The site on this target, a GyrI-like small molecule binding domain-containing protein from Eubacteriales, poses a mixed chemical problem: a strand edge offers backbone hydrogen bonds, while aromatic, aliphatic and charged side chains lie close together around it. Every structure and binding effect described here is a computed prediction, not a measurement.

Target sequence: MPTTTYIIRFAHRAPTHSAPYEEQEHTTLAAAWESFRFFAEPDSAEVYSQIELVEYRYAEDTERMIARMEFSF

Starting design, an 88-residue minibinder: MEKKYRFNLMILQDPEGKDYVFLLIYTEDGVTVVRFDSDDEEELEEIAEQIKGMDEDEAEEYIEELIEKKPDKVKKYDGDFDIYFLEN

Predicted structure:
């Protein structure tokens, strides 16, 4: 059973009451990183203001930021 | 306007909490990555705010000036964002 999970959090530019992909969980950093890079492409700036990849540790109930992309324009 | 481009700010954080800050400049020719090697968050925010008000040509000129005047703090980055950079 994994003691660590990797979460990508998506911030939408426009208000929405229902948004798919607000969070994605991954069991490995490699999978999480690949997904982060996929969503980090420039077309994502039309939908998201920011995406953030964090490491969550269940035992400590703590998070550490690994990466964040801020879509400025 | 004939050209469109985007500026994105990417922050990578190592397990000790140190930030590595990158500006990604997307043009029709591809992406240029600029690394900011500075501990000063206010300086980084000021640079980003300046660039937001610029078009592609202005931003490129500004970035070139920063690299010339502050080569120890602002550099073009041609490395890879591989998973080992994140320590896993």
């Amino acid at each position: 059973m994994p003691t660590t999970t990797y979460i990508i959090r998506f911030a939408h530019r426009a208000p929405t009451h229902s948004a798919p992909y607000e969070e994605q969980e991954h069991t490995t950093l490699a999978a999480a990183w690949e997904s982060f890079r996929f969503f980090a492409e420039p077309d994502s700036a039309e939908v998201y203001s920011q995406i953030e990849l964090v490491e969550y540790r269940y035992a400590e109930d703590t998070e550490r930021m690994i990466a964040r992309m801020e879509f400025s324009f | 306007m004939e050209k469109k481009y985007r500026f994105n700010l990417m922050i990578l954080q190592d397990p000790e909490g140190k930030d590595y800050v990158f500006l990604l400049i997307y043009t029709e020719d591809g992406v240029t990555v600029v690394r900011f090697d500075s501990d000063d968050e206010e300086e980084l925010e000021e640079i980003a705010e300046q660039i937001k008000g610029m078009d592609e040509d202005e931003a490129e000129e500004y970035i070139e000036e920063l690299i010339e005047k502050k080569p120890d703090k602002v550099k073009k980055y041609d490395g890879d964002f591989d998973i080992y950079f994140l320590e896993n």

The binder's first strand pairs with the target's R64 to S72 stretch, and its third helix lies against target W33. Substitutions are always in the binder, and each mutant is built on the running best and compared with it.

The first mutant combines R6Q, L12E, Y26E and K52F. Originally R6 forms a salt bridge with target E46, L12 rests on target W33 and A67, Y26 on target P42, and K52 on target F73. The set is predicted to diminish binding greatly, and no reliable pose emerges. Losing the salt bridge and placing acids against nonpolar surfaces are plausible causes.

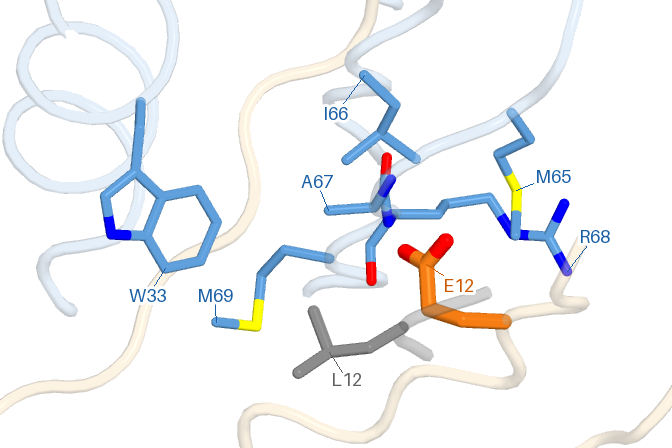
L12E, laid onto the earlier pose near target W33 and A67, with the old side chain gray, the new one orange and target residues blue. In every panel, a dashed line is a polar contact in that particular model; the discussion ignores those that don't recur across predictions.

F7K and Q13L alter first-strand residues that pair with target S72 and I66 and lean on target F73 and M65, respectively. Predicted binding falls sharply. The complex is too uncertain to read, so the contacts offer no explanation.

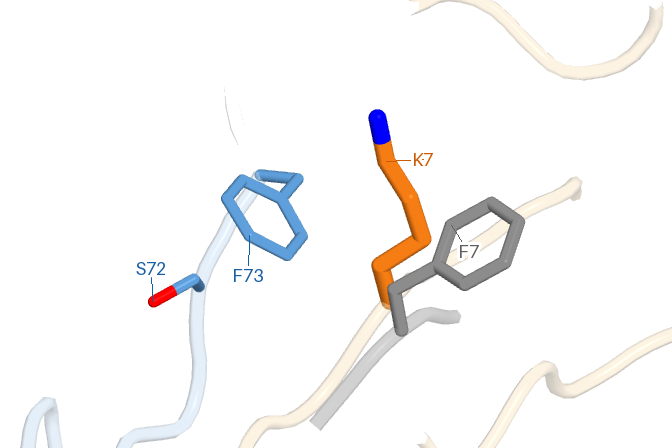
F7K beside target S72 and F73.

A48I and F85L, in the first and third helices, replace residues without a steady target contact. Together they are predicted to boost binding, and become the running best. L85 settles against target W33 and I66, and binder D82 gains a hydrogen bond to W33. Leucine may fit this hydrophobic patch better, though I48 could contribute indirectly.

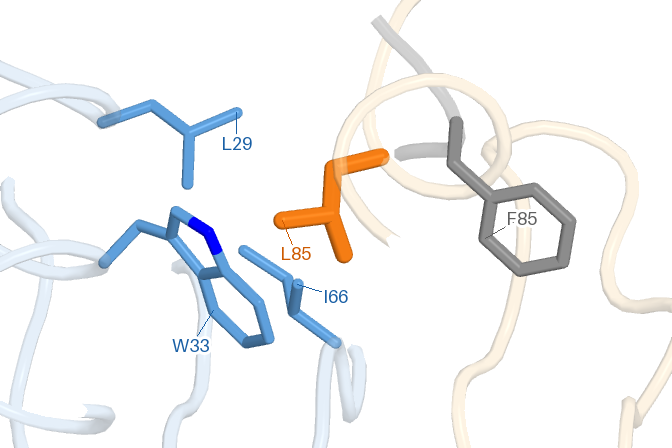
F85L with target L29, W33 and I66.

Next come L9N, where leucine pairs with and lies against target E70, and L85V, at the W33 and I66 patch. This mutant is predicted to diminish binding. N9 adds a hydrogen bond to E70, but V85 loses the patch, probably because valine is too short.

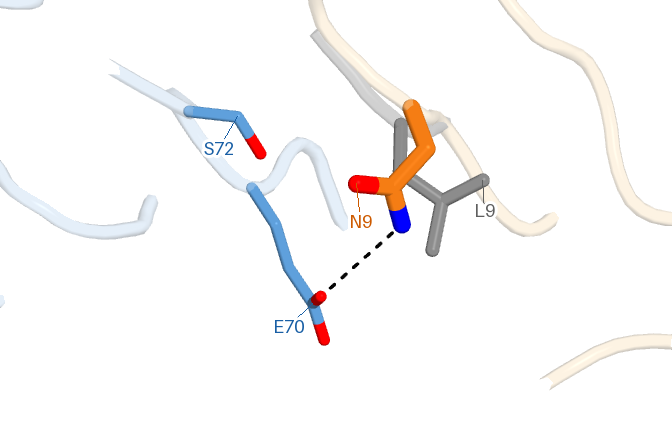
L9N near target E70 and S72.

M10D and Y26R replace side chains resting on target M69 and P42. The predicted result is a large loss of binding, with no dependable pose. Both put charge against nonpolar groups, which likely costs hydration without compensation.

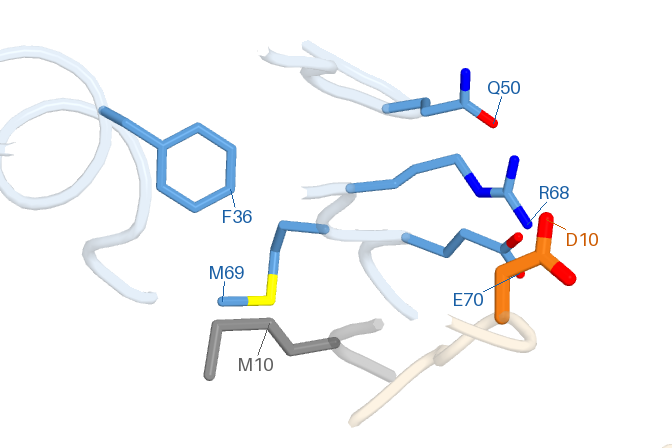
M10D, laid onto the earlier pose, near target F36 and M69.

M10N and L85F change the residues touching target M69 and target W33 and I66. The pair is predicted to diminish binding severely, leaving the placement unresolved. Since the starting design docks with F85, suspicion falls mainly on polar asparagine facing methionine.

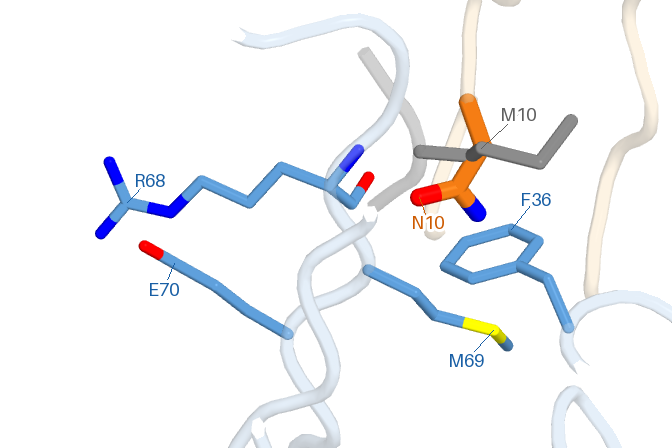
M10N near target F36 and M69.

In R6E, L24M, Y26F and L85Q, the outgoing residues bridge to target E46, graze target M69, meet target P42 and cover target W33 and I66, respectively. Binding is predicted to diminish. M24 reaches M69 and F26 keeps P42, but the salt bridge disappears, and Q85, F81 and D82 of the binder no longer hold W33. Charge repulsion and lost hydrophobic contact are both likely.

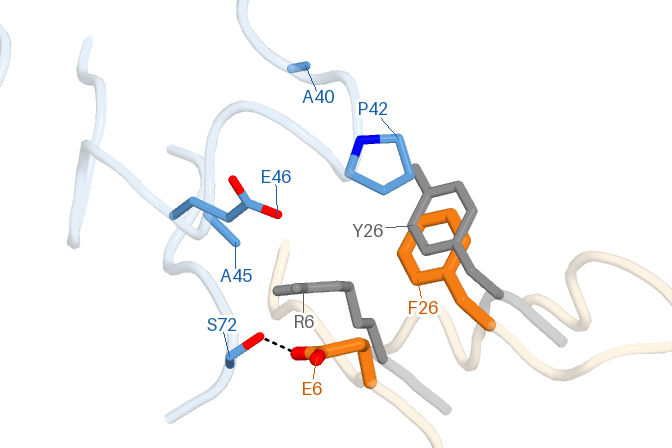
R6E and Y26F near target P42, E46 and S72.

F7L and L9K change strand residues paired with target S72 and E70. The model predicts a boost in binding, and both are carried forward. L7 extends backbone pairing to target F73 and lies against its ring, while K9 adds a salt bridge to E70. Binder I51 and K52 also gain contact with F73. Better charge matching and a snugger strand end may each help.

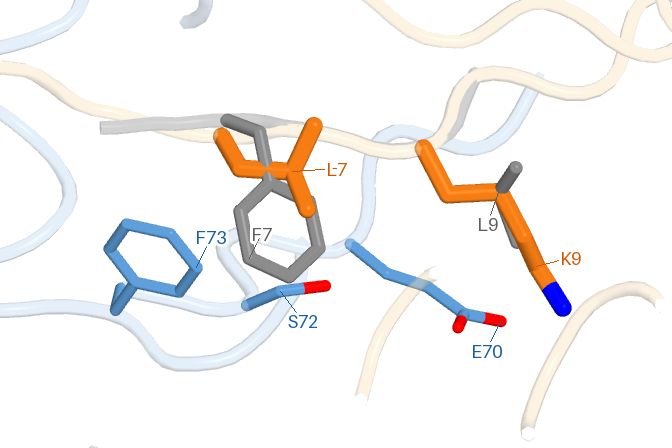
L9K and F7L with target E70, S72 and F73.

M10L and Q13T replace residues touching target M69 and M65. Predicted binding is essentially unchanged, so the running best stands. L10 additionally reaches target F36, and T13 keeps its pairing with target I66, but the extra contact brings no evident benefit.

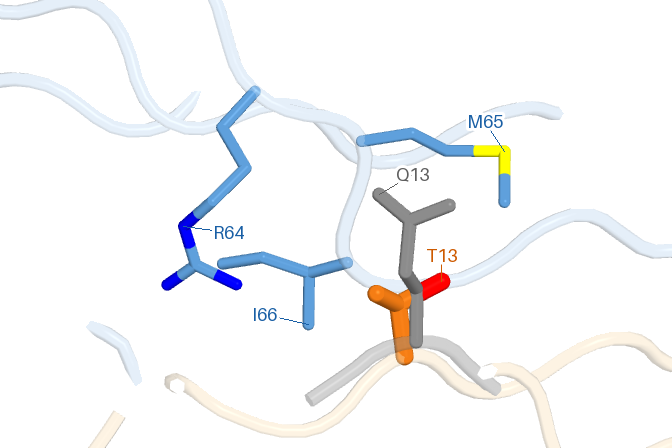
Q13T beside target R64, M65 and I66.

L12I and I51L reshape side chains that meet target W33 and A67, and target F73, respectively. The prediction hardly moves, and neither is kept. Both new residues only brush their partners, suggesting some tolerance for looser hydrophobic contact here.

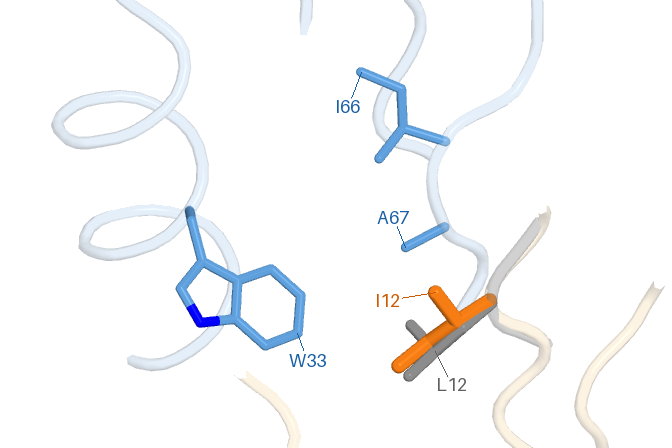
L12I near target W33, I66 and A67.

M10L and Q13T return with I11T and E87L. I11 touches target M65 and pairs with target R68, while E87 has no steady partner. This combination is predicted to boost binding and becomes the running best. Both threonines keep the pairing and M65 contact, L10 reaches target F36, and binder R6 and N8 gain hydrogen bonds to target S72. L87 makes no lasting contact. The earlier neutral pair points to I11T, E87L or their interplay with it; threonine's liking for strands may matter.

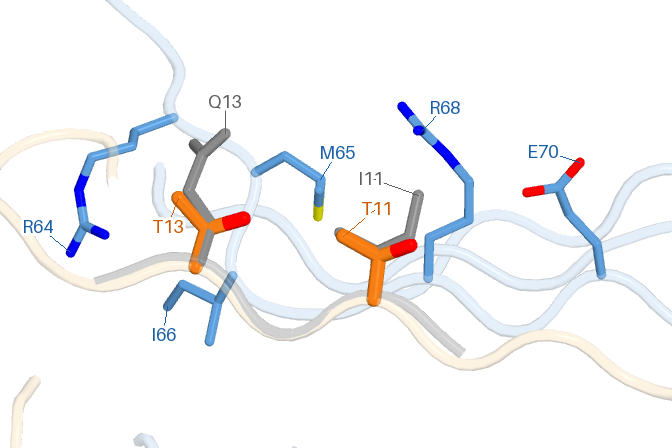
I11T and Q13T along target R64, M65, I66 and R68.

Y77D changes a loop residue with no steady target contact, and D82P replaces a helix residue that hydrogen-bonds to target W33 and forms a salt bridge with target R37. They are predicted to diminish binding. P82 makes neither interaction and binder L85 leaves W33, although L87 moves onto it. Proline may also distort the helix.

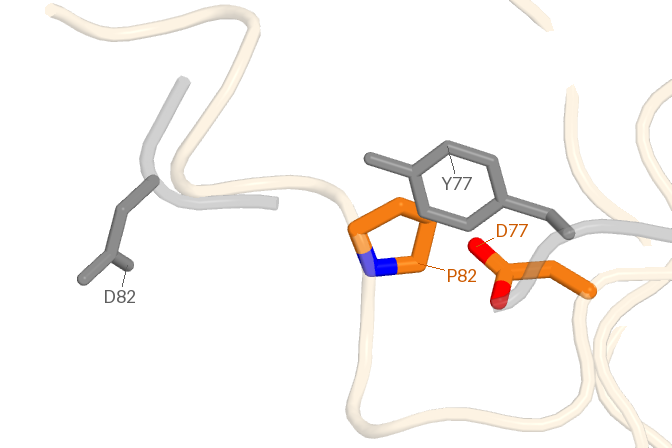
D82P and Y77D, with the old binder laid onto the new pose and no target residue close enough to draw.

Y26F and K52M alter residues against target P42 and F73. Predicted binding drops. Both contacts survive, while binder Y84 replaces L85 on target W33, so the local contacts do not explain the decline.

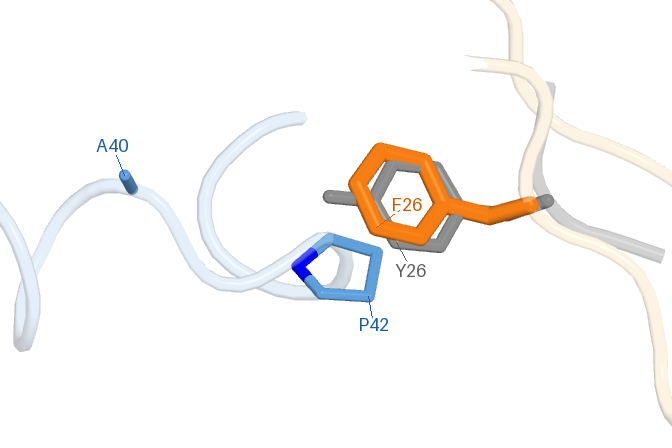
Y26F near target A40 and P42.

Another mutant carries L7F, L44V, K52R and E61K. L7 and K52 touch target F73, whereas L44 and E61 have no steady partners. It is predicted to diminish binding substantially. F7 and R52 both lose F73, and binder L12 and D82 lose target W33. Bulkier residues may crowd F73, though the cause is not isolated.

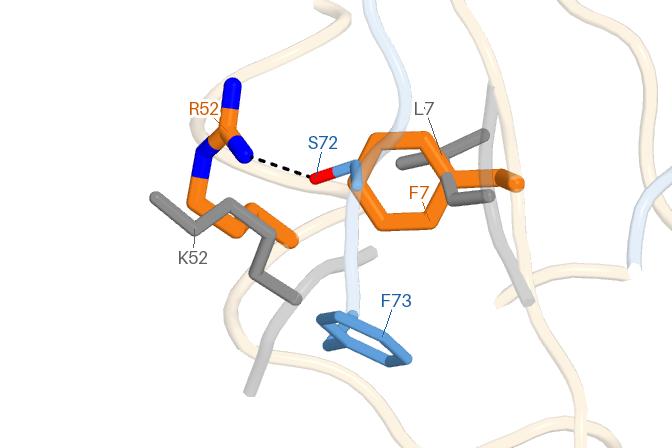
L7F and K52R near target S72 and F73.

E61K, away from the interface, is then paired with D82P, at the link to target W33 and R37. Here the computation gives diminished binding. That link vanishes again, as does binder N88's hydrogen bond to target R64. The same losses with a different companion substitution implicate the proline.

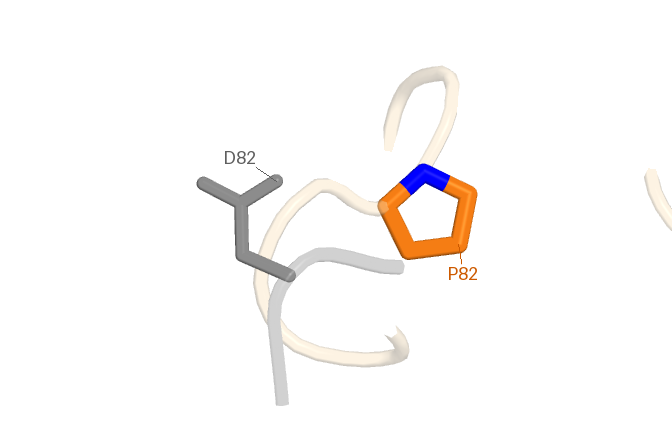
D82P, with the old binder laid onto the new pose and no target residue near enough to show.

T11F and I48T replace residues that now touch target M65 and F73, respectively. The pair is predicted to diminish binding. F11 keeps its backbone pairing but trades M65 for target R68 and E70, T48 loses F73, and binder R6 and N8 lose their hydrogen bonds to target S72. An ill-matched aromatic ring or weaker hydrophobic support could be responsible.

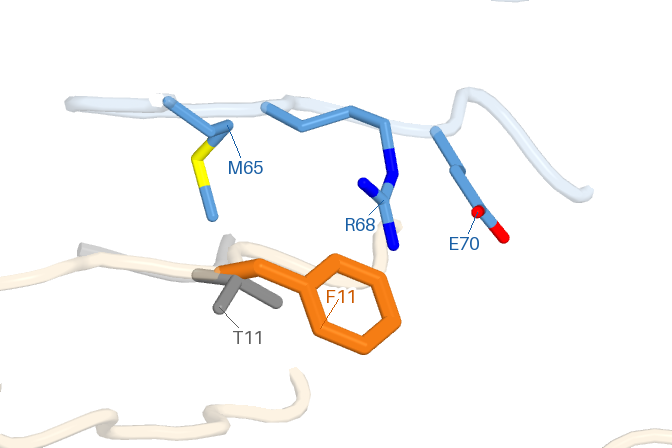
T11F among target M65, R68 and E70.

The best design overall carries F7L, L9K, M10L, I11T, Q13T, A48I, F85L and E87L. It has a confidently modelled interface and is predicted to bind far better than the start.

Final design: MEKKYRLNKLTLTDPEGKDYVFLLIYTEDGVTVVRFDSDDEEELEEIIEQIKGMDEDEAEEYIEELIEKKPDKVKKYDGDFDIYLLLN

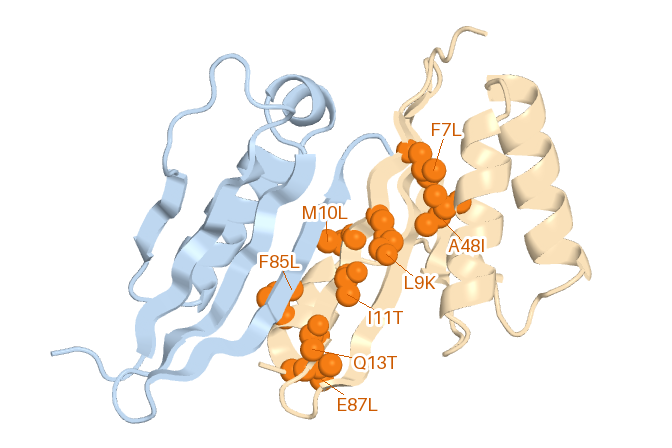
The final complex, with the target pale blue, the binder pale orange and side chains that differ from the start as orange spheres.

For this target, the predictions favor a binder strand paired from target I66 to F73, with side chains matched to their neighbors. Charge suits binder R6, opposite target E46, and K9, opposite target E70. Position 10 needs a nonpolar residue against target M69, and threonines at 11 and 13 fit alongside target M65. Binder L7, I48 and K52 surround target F73, while Y26 covers target P42. Target W33 is best served by an aliphatic residue at binder position 12, together with F81, L85 and D82, which also pairs with target R37.

Because the substitutions come in groups, the cautions are inferences. The predictions disfavor polar residues at binder position 10, charge at 12 or 26, an acid at 6, proline at 82, shorter or polar replacements for L85, and added bulk at 7, 11 or 52.